The target is D,D-heptose 1,7-bisphosphate phosphatase from Nitrososphaerota.

Target sequence: MNKKKAIFLDRDGILNRNRDDYVKDISELEIFPNIENFIKKLQASGFLIIVVSNQSAINRGLTTHSNVDEIHASIQAYLNKFGANIDNFYYCPHTPAENCTCRKPKPGLLIKAIDDFSIDPLSSWMVGDRDSDVDAGESVGCKTIKIQENSCDFENILKTILS

Starting nanobody, numbered sequentially rather than by an antibody scheme: EVQLVESGGGLVQPGGSLRLSCAASGYTSSIFAMGWYRQAPGKGREFVAAITSVGITIYADSVKGRFTISRDNSKNTVYLQMNSLRAEDTAVYYCAAAPRGKSRSLYWGQGTQVTVSS

A model of the two together, with the target as the first chain:
């Protein structure tokens, strides 16, 4: 029924502080306060919560898939302490020069998530801090919200989605 | 404002085909995706298919391989080709359109009845 609607979230700049030199391991991870309330309110309204991020630091040789998986596990463990949950994390390890199908603004990760979870994209949102997030979201039929990176503008996001 | 008008519904036997059309008018430049939903008696409205402004198509699992969504060159009309129809496809089919911006509302058509019956 309506449980097939989703909020797609960028990671860096939205759930944790973005770094110009990349978030490469747990020691560099700064989870924003209040993401737990943000996620809980969206879940209470019947949204799946799915993270979709570009993680080119992997193919730049600056970090590994294992380190990125640990970062995602750390974010999930933090949320679980407060009864919040992310349904899945998707990421692209590619640099722009690799011309993959998954690096935002290309829609490959969103298409995979839509298929994996049988999502209705017209009832779903993509939230991010870059034009590439907006472009990826719109290309698969999602409504979009662009915020300033690191702004933690969760109240305005909730107002837009839930009001 | 955007207005949506569906057509092409009707009565068809199981295994048959129908082609639905949805014509959009008004301020259509704001629309970045269009799609089809359906509602059977006593059930909620369910997603069927969508097509985006860049031509990406998305289908509900229940209709994959049987239904095809497409759009004309003007992008003001979307079609739903429904093949291999089954009794469970019986519903009112609604066209929907997604506008850009922060609105969470879709534009909706009035619906067209599809009945699959012997």
């Amino acid at each position: 029924m309506n449980k097939k609607k989703a909020i797609f979230l960028d990671r860096d700049g939205i759930l944790n502080r973005n770094r110009d030199d990349y978030v490469k391991d747990i020691s560099e991870l700064e989870i924003f306060p209040n993401i737990e309330n943000f996620i809980k309110k969206l879940q209470a309204s019947g949204f799946l919560i799915i993270v979709v991020s570009n993680q080119s630091a992997i193919n730049r040789g600056l970090t590994t898939h294992s380190n990125v998986d640990e970062i995602h596990a750390s974010i999930q463990a933090y949320l679980n302490k407060f009864g919040a949950n992310i349904d899945n994390f998707y990421y692209c390890p590619h640099t722009p020069a690799e011309n993959c199908t998954c690096r935002k603004p290309k829609p490959g990760l969103l298409i995979k998530a839509i298929d994996d979870f049988s999502i209705d994209p017209l009832s779903s949102w993509m939230v991010g801090d870059r034009d590439s997030d907006v472009d990826a979201g719109e290309s698969v039929g999602c409504k979009t919200i662009k915020i300033q990176e690191n702004s933690c503008d969760f109240e305005n996001i909730l107002k837009t989605i839930l009001s | 404002e955007v207005q949506l008008v569906e057509s092409g519904g009707g009565l068809v036997q199981p295994g048959g085909s129908l082609r639905l059309s949805c014509a959009a008018s008004g301020y259509t430049s704001s629309i970045f995706a269009m799609g089809w939903y359906r509602q059977a008696p006593g059930k909620g409205r369910e997603f069927v298919a969508a097509i985006t402004s860049v031509g990406i198509t998305i289908y509900a699992d229940s209709v994959k391989g049987r239904f095809t969504i497409s759009r004309d060159n003007s992008k003001n009309t979307v079609y739903l080709q429904m093949n291999s129809l089954r009794a469970e496809d019986t519903a009112v089919y609604y066209c929907a359109a997604a506008p850009r911006g922060k609105s969470r509302s879709l534009y909706w058509g009035q619906g067209t009845q599809v009945t699959v019956s012997s």

All structures and effects on binding described here come from computational prediction, not from laboratory measurement.

Round 1. What does T52W do to the starting design, our first baseline? The binder's T52, in CDR2, rests against target S139 and V140 and hydrogen-bonds to the S139 backbone.

Result: The edit is predicted to destabilize the complex greatly, and no reliable binding arrangement emerges. Tryptophan lacks threonine's hydroxyl and is probably too large to sit so near the target helix. The baseline stays.

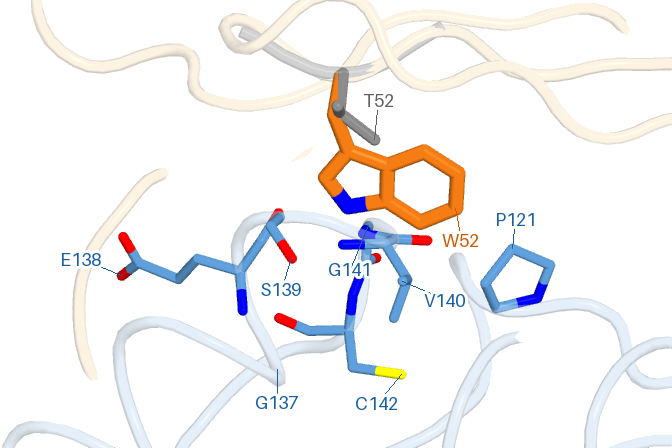
T52W overlaid on the baseline pose near target S139 and V140, with the old side chain gray, the new one orange and target residues blue. The close-ups each come from a single predicted structure, whose polar contacts are dashed; a bond that most other predictions lack is treated as absent in the text.

Round 2. How does S103G fare? In the binder's CDR3, S103 only grazes target W125 and K143.

Result: Predicted stability is essentially unchanged, so the baseline stands. G103 brushes W125 and T160. The binder's neighboring R104 gains a backbone hydrogen bond to target K143 but loses its contacts with W125 and S163. These shifts may roughly cancel.

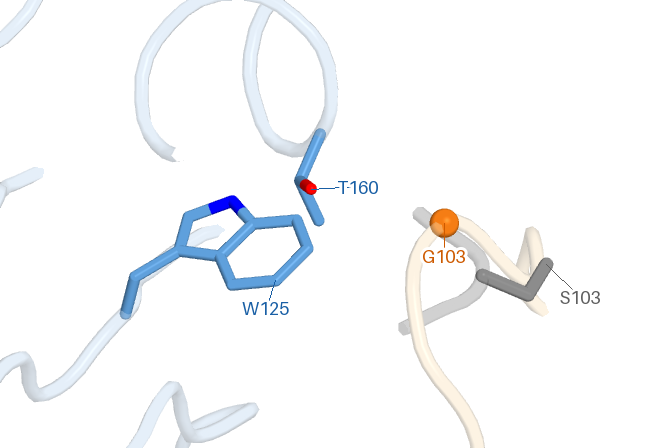
S103G with target W125 and T160.

Round 3. What follows from I56L? The binder's I56, in CDR2, lies against target P107 and S139.

Result: This swap is predicted to destabilize the complex and is dropped. L56 touches target I111 in place of both earlier partners. Leucine is the same size as isoleucine but branches farther from the backbone, so shape is the likely issue.

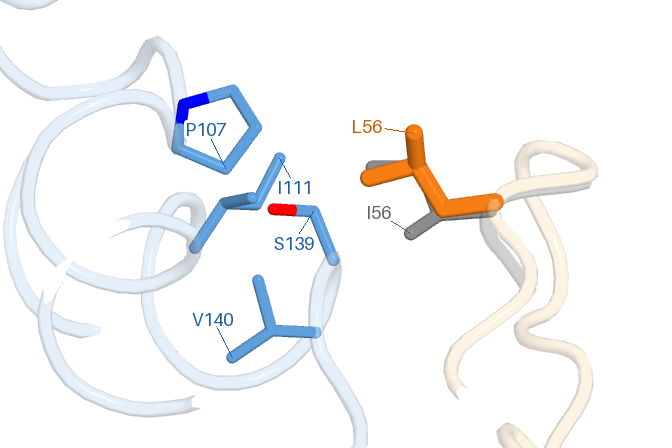
I56L with target P107, I111, S139 and V140.

Round 4. What happens when K102L and S103Y come together? In the binder's CDR3, K102 leans on target T160, while S103 lightly touches W125 and K143.

Result: The pair is predicted to destabilize the complex severely and is discarded. The binder cannot be placed with confidence. Losing a charge or adding a bulky ring could disturb the loop, but the two effects cannot be separated.

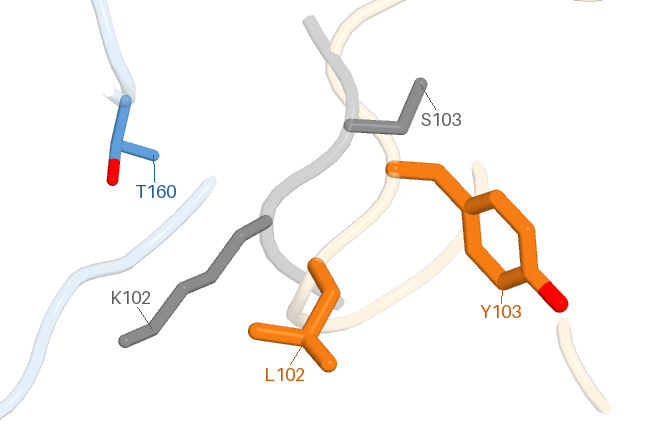
K102L and S103Y overlaid on the baseline pose near target T160.

Round 5. What is the effect of G35I? The binder's G35, at the end of CDR1, makes only faint contact with target L122.

Result: A large destabilization is predicted, with no dependable pose, and glycine stays. Having no side chain, glycine may leave room for L122 that isoleucine would take away.

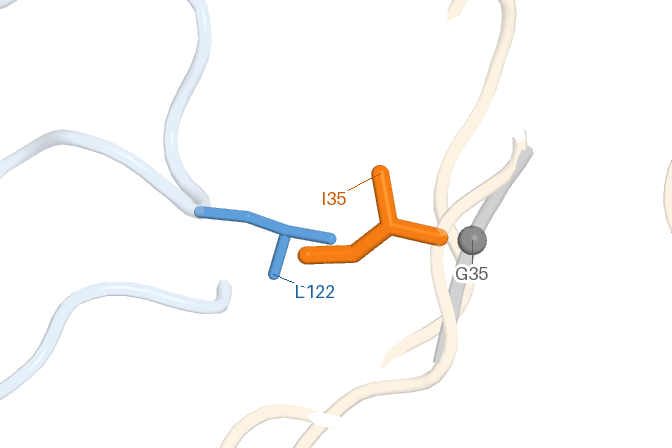
G35I overlaid on the baseline pose near target L122.

Round 6. How does the complex respond to L106R? The binder's L106, in CDR3, makes a hydrophobic contact with target L122.

Result: Arginine is predicted to destabilize it sharply, leaving the binder's position uncertain. A charged group is probably a poor replacement for leucine against this nonpolar side chain. The baseline keeps L106.

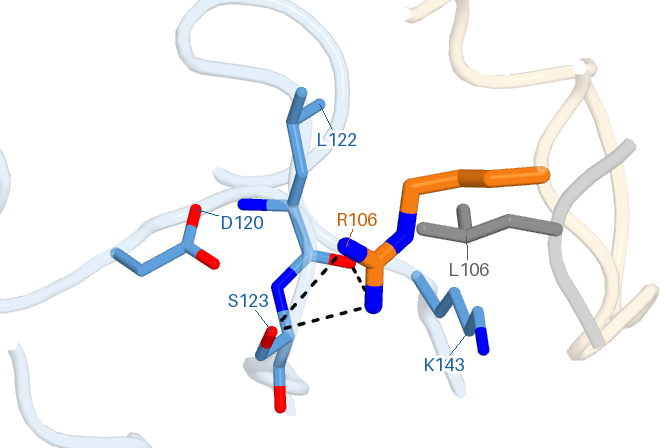
L106R with target D120, L122, S123 and K143.

Round 7. What about L106P, which replaces the same binder leucine lying against target L122?

Result: This too is predicted to destabilize the complex greatly, without a credible pose, and is rejected. Proline is nonpolar, but it is short and constrains the backbone. Both replacements suggest that the site needs leucine's reach as well as its hydrophobicity.

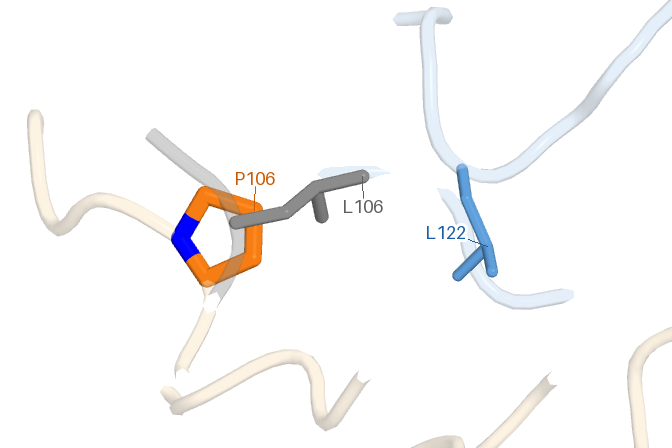
L106P with target L122.

Round 8. What does R100A change? The binder's R100, in CDR3, lies along target E138 and forms a salt bridge with it.

Result: The edit is predicted to destabilize the complex, so arginine is retained. A100 has no lasting contact with the target. The likely cost is the loss of both the charge pairing and the long side chain that reached E138.

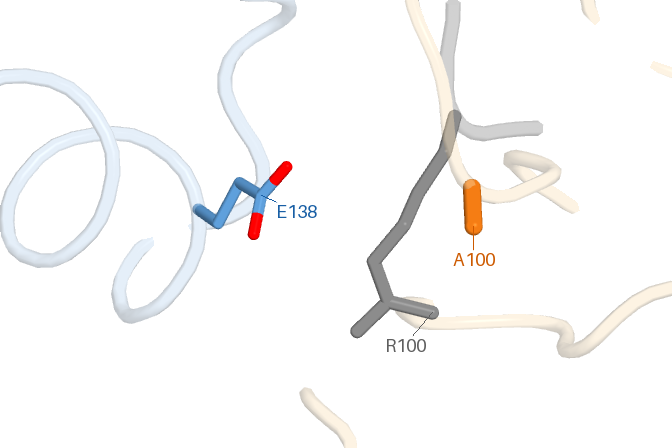
R100A with target E138.

Round 9. How does I58R turn out? The binder's I58, in CDR2, nestles against target I114, P121 and V140.

Result: The prediction is a major destabilization, with no trustworthy arrangement of the two proteins. All three partners are nonpolar and would offer little compensation for burying arginine's charge, which may explain the loss. The baseline is unchanged.

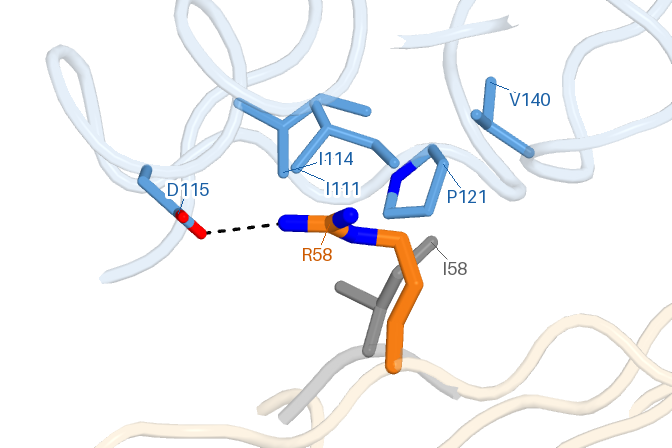
I58R with target I111, I114, D115, P121 and V140.

Round 10. What comes of combining F32H and T52L? The binder's F32, in CDR1, covers target E138, G141, C142 and K143. Its T52 touches S139 and V140 and hydrogen-bonds to the S139 backbone.

Result: Together they are predicted to destabilize the complex heavily, and neither is kept. No clear pose is found. Leucine, like tryptophan earlier, removes the hydroxyl at 52, but the smaller, more polar ring at 32 could also contribute.

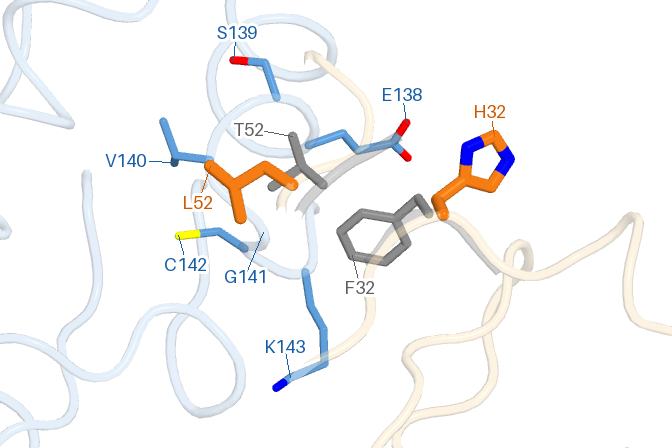
F32H and T52L overlaid on the baseline pose near target E138 through K143.

Round 11. Where does A33T lead? The binder's A33, in CDR1, sits just within reach of target L122 and G141.

Result: Threonine is predicted to destabilize the complex greatly, and the binder finds no settled placement. Even this modest branched side chain may be too much for the space. Alanine remains.

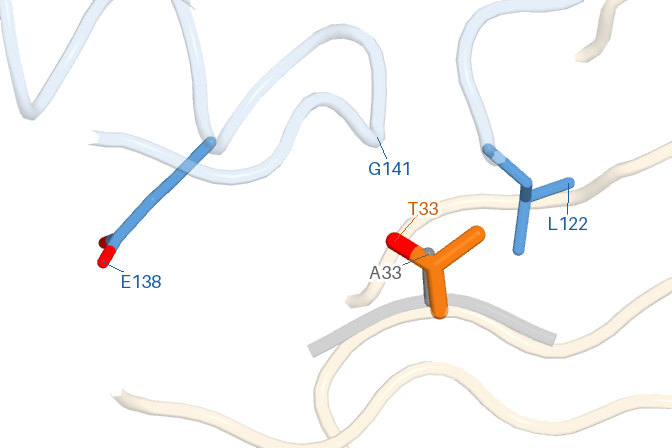
A33T with target L122, E138 and G141.

Round 12. What does G35Y do at the binder glycine that skims target L122?

Result: Again a large destabilization is predicted, the pose is unreliable, and the baseline holds. An aliphatic and an aromatic side chain have now had the same effect here, which points to a shortage of room.

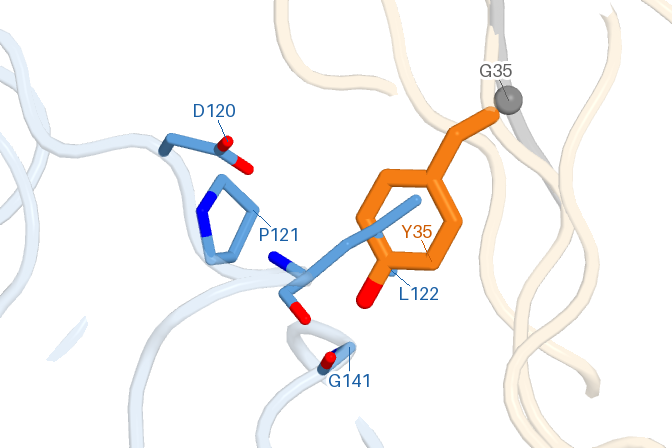
G35Y overlaid on the baseline pose near target D120, P121, L122 and G141.

Round 13. How does F32Y fare? The ring of the binder's F32 lies across target E138, G141, C142 and K143.

Result: The edit is predicted to stabilize the complex and joins the baseline. Y32 still rests on E138, G141 and C142, and now hydrogen-bonds to the backbone of C142 and K143. Tyrosine's added hydroxyl probably satisfies exposed backbone groups while the ring preserves most of the packing. The gain comes even though the binder's R104 loses its contacts with target S163.

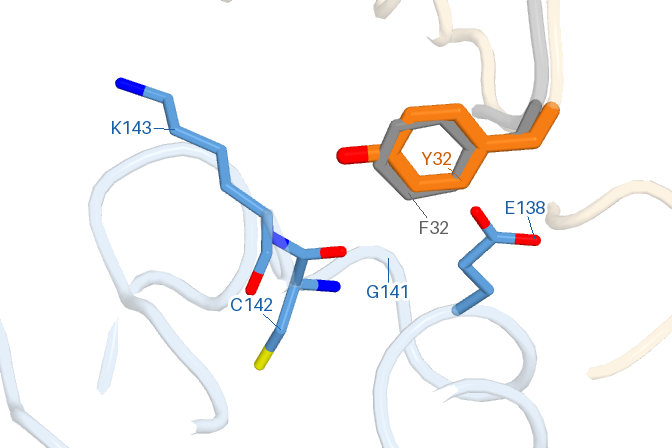
F32Y with target E138, G141, C142 and K143.

Round 14. What happens with Y32K and R100H together? The binder's Y32 packs against target E138, G141 and C142 and bonds to the C142 and K143 backbone. Its R100 pairs with E138.

Result: The combination is predicted to destabilize the complex severely, with no convincing pose, so the F32Y baseline stays. Lysine gives up the ring and hydroxyl, while histidine is shorter than arginine and mostly uncharged. Either change, or both, could be responsible.

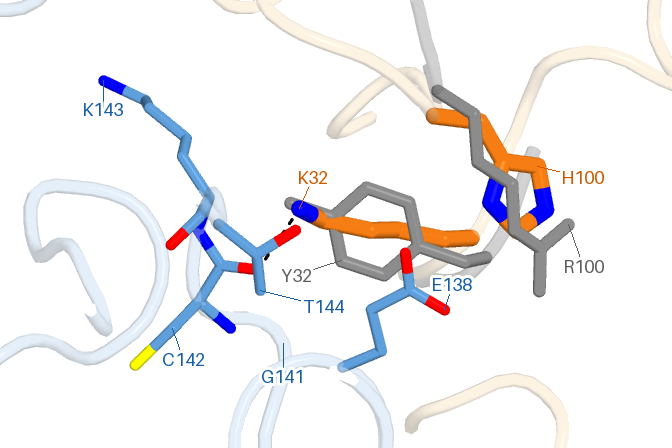
Y32K and R100H with target E138, G141, C142, K143 and T144.

Round 15. What is the effect of A33P? The binder's A33 has only slight contact with target L122 and G141.

Result: Proline is predicted to destabilize the complex greatly and is not adopted. The binding arrangement becomes uncertain. Like threonine, proline adds bulk close to the backbone in what may be a tight spot, and it could also distort CDR1.

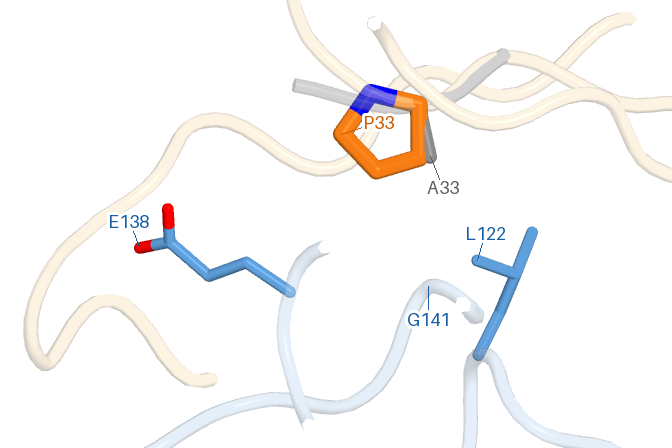
A33P overlaid on the baseline pose near target L122, E138 and G141.

Round 16. What follows from I56V? The binder's I56 contacts target P107 and S139.

Result: Valine is predicted to stabilize the complex, and the baseline now carries F32Y and I56V. V56 keeps S139 and lets go of P107, so the contacts alone do not explain the gain. Given the earlier leucine result, the site may prefer a compact side chain that branches near the backbone.

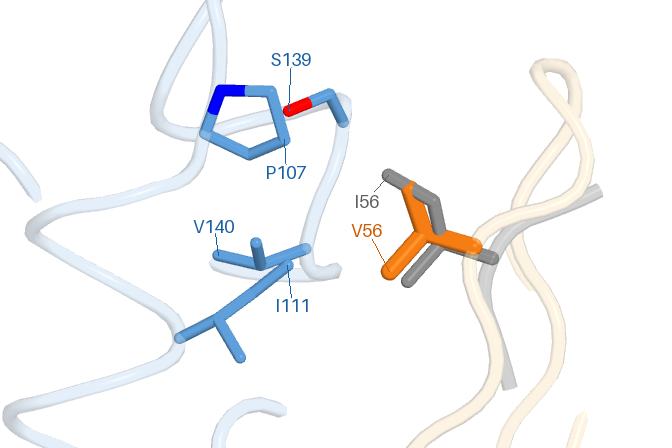
I56V with target P107, I111, S139 and V140.

Round 17. How do V56I and R100Y act together? The binder's V56 touches target S139, and its R100 lies against E138 in a salt bridge.

Result: A large destabilization is predicted, and both edits are dropped. I56 regains P107, while Y100 touches E138 without pairing charges. Elsewhere, the binder's Y32 and R104 gain hydrogen bonds to the backbone of target G141 and S163, respectively, and its A60 loses contact with target N2. Reversing a favorable edit and losing the salt bridge probably both matter, though their shares are unknown.

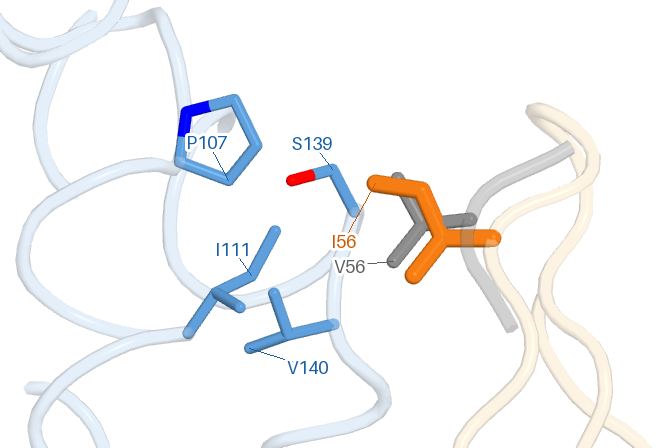
V56I with target P107, I111, S139 and V140.

Round 18. What do A98N and P99A do together? In the binder's CDR3, A98 just brushes target L122, and P99 has no persistent target contact.

Result: The pair is predicted to stabilize the complex, and both enter the baseline. N98 hydrogen-bonds to the backbone of target L122 and G141 and rests on K143, while A99 still makes no lasting contact. The binder's A33 settles against G141 and its Y37 gains a hydrogen bond to S123, although V56 leaves S139. Asparagine's amide suits exposed backbone, and removing proline may let the loop adjust, but neither edit was tried alone.

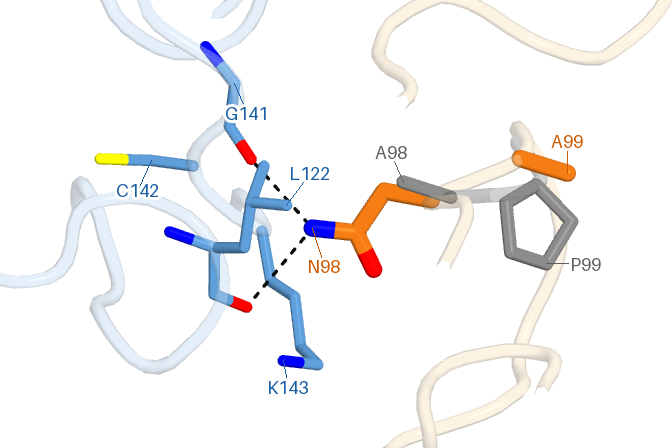
A98N and P99A with target L122, G141, C142 and K143.

The best design overall carries F32Y, I56V, A98N and P99A. It has a confidently modelled interface and is predicted to form a far more stable complex than the starting nanobody.

Final sequence: EVQLVESGGGLVQPGGSLRLSCAASGYTSSIYAMGWYRQAPGKGREFVAAITSVGVTIYADSVKGRFTISRDNSKNTVYLQMNSLRAEDTAVYYCAANARGKSRSLYWGQGTQVTVSS

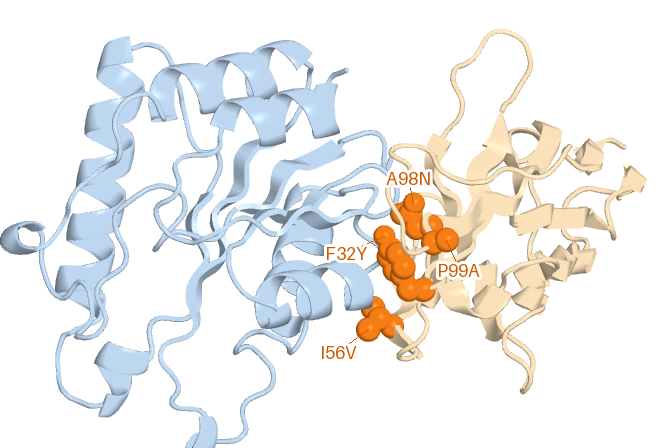
The whole final complex, with the target pale blue, the binder pale orange and the side chains that differ from the start as orange spheres.

For this target, the predictions favor nonpolar cover over P121, L122 and V140. The binder's I58 and L106 supply it, along with F47 and A50, which were never varied. At binder position 56, which ends up against target I111, valine is preferred to isoleucine or leucine.

Around that patch, the predictions favor polar groups that reach the target's backbone: Y32 to C142, the small T52 to S139, and N98, introduced together with A99, to L122 and G141. They also favor a long, positive side chain at binder position 100 to pair with target E138. Further modelled contacts, untested by edits, link the binder's Y37 to target D120 and S123, K64 to D115, and R104 to W125 and T160.

The predictions argue against enlarging the binder's A33 or G35, putting bulky hydrophobic residues at 52, placing charge at 58 or 106, using proline at 33 or 106, and giving up the R100 salt bridge.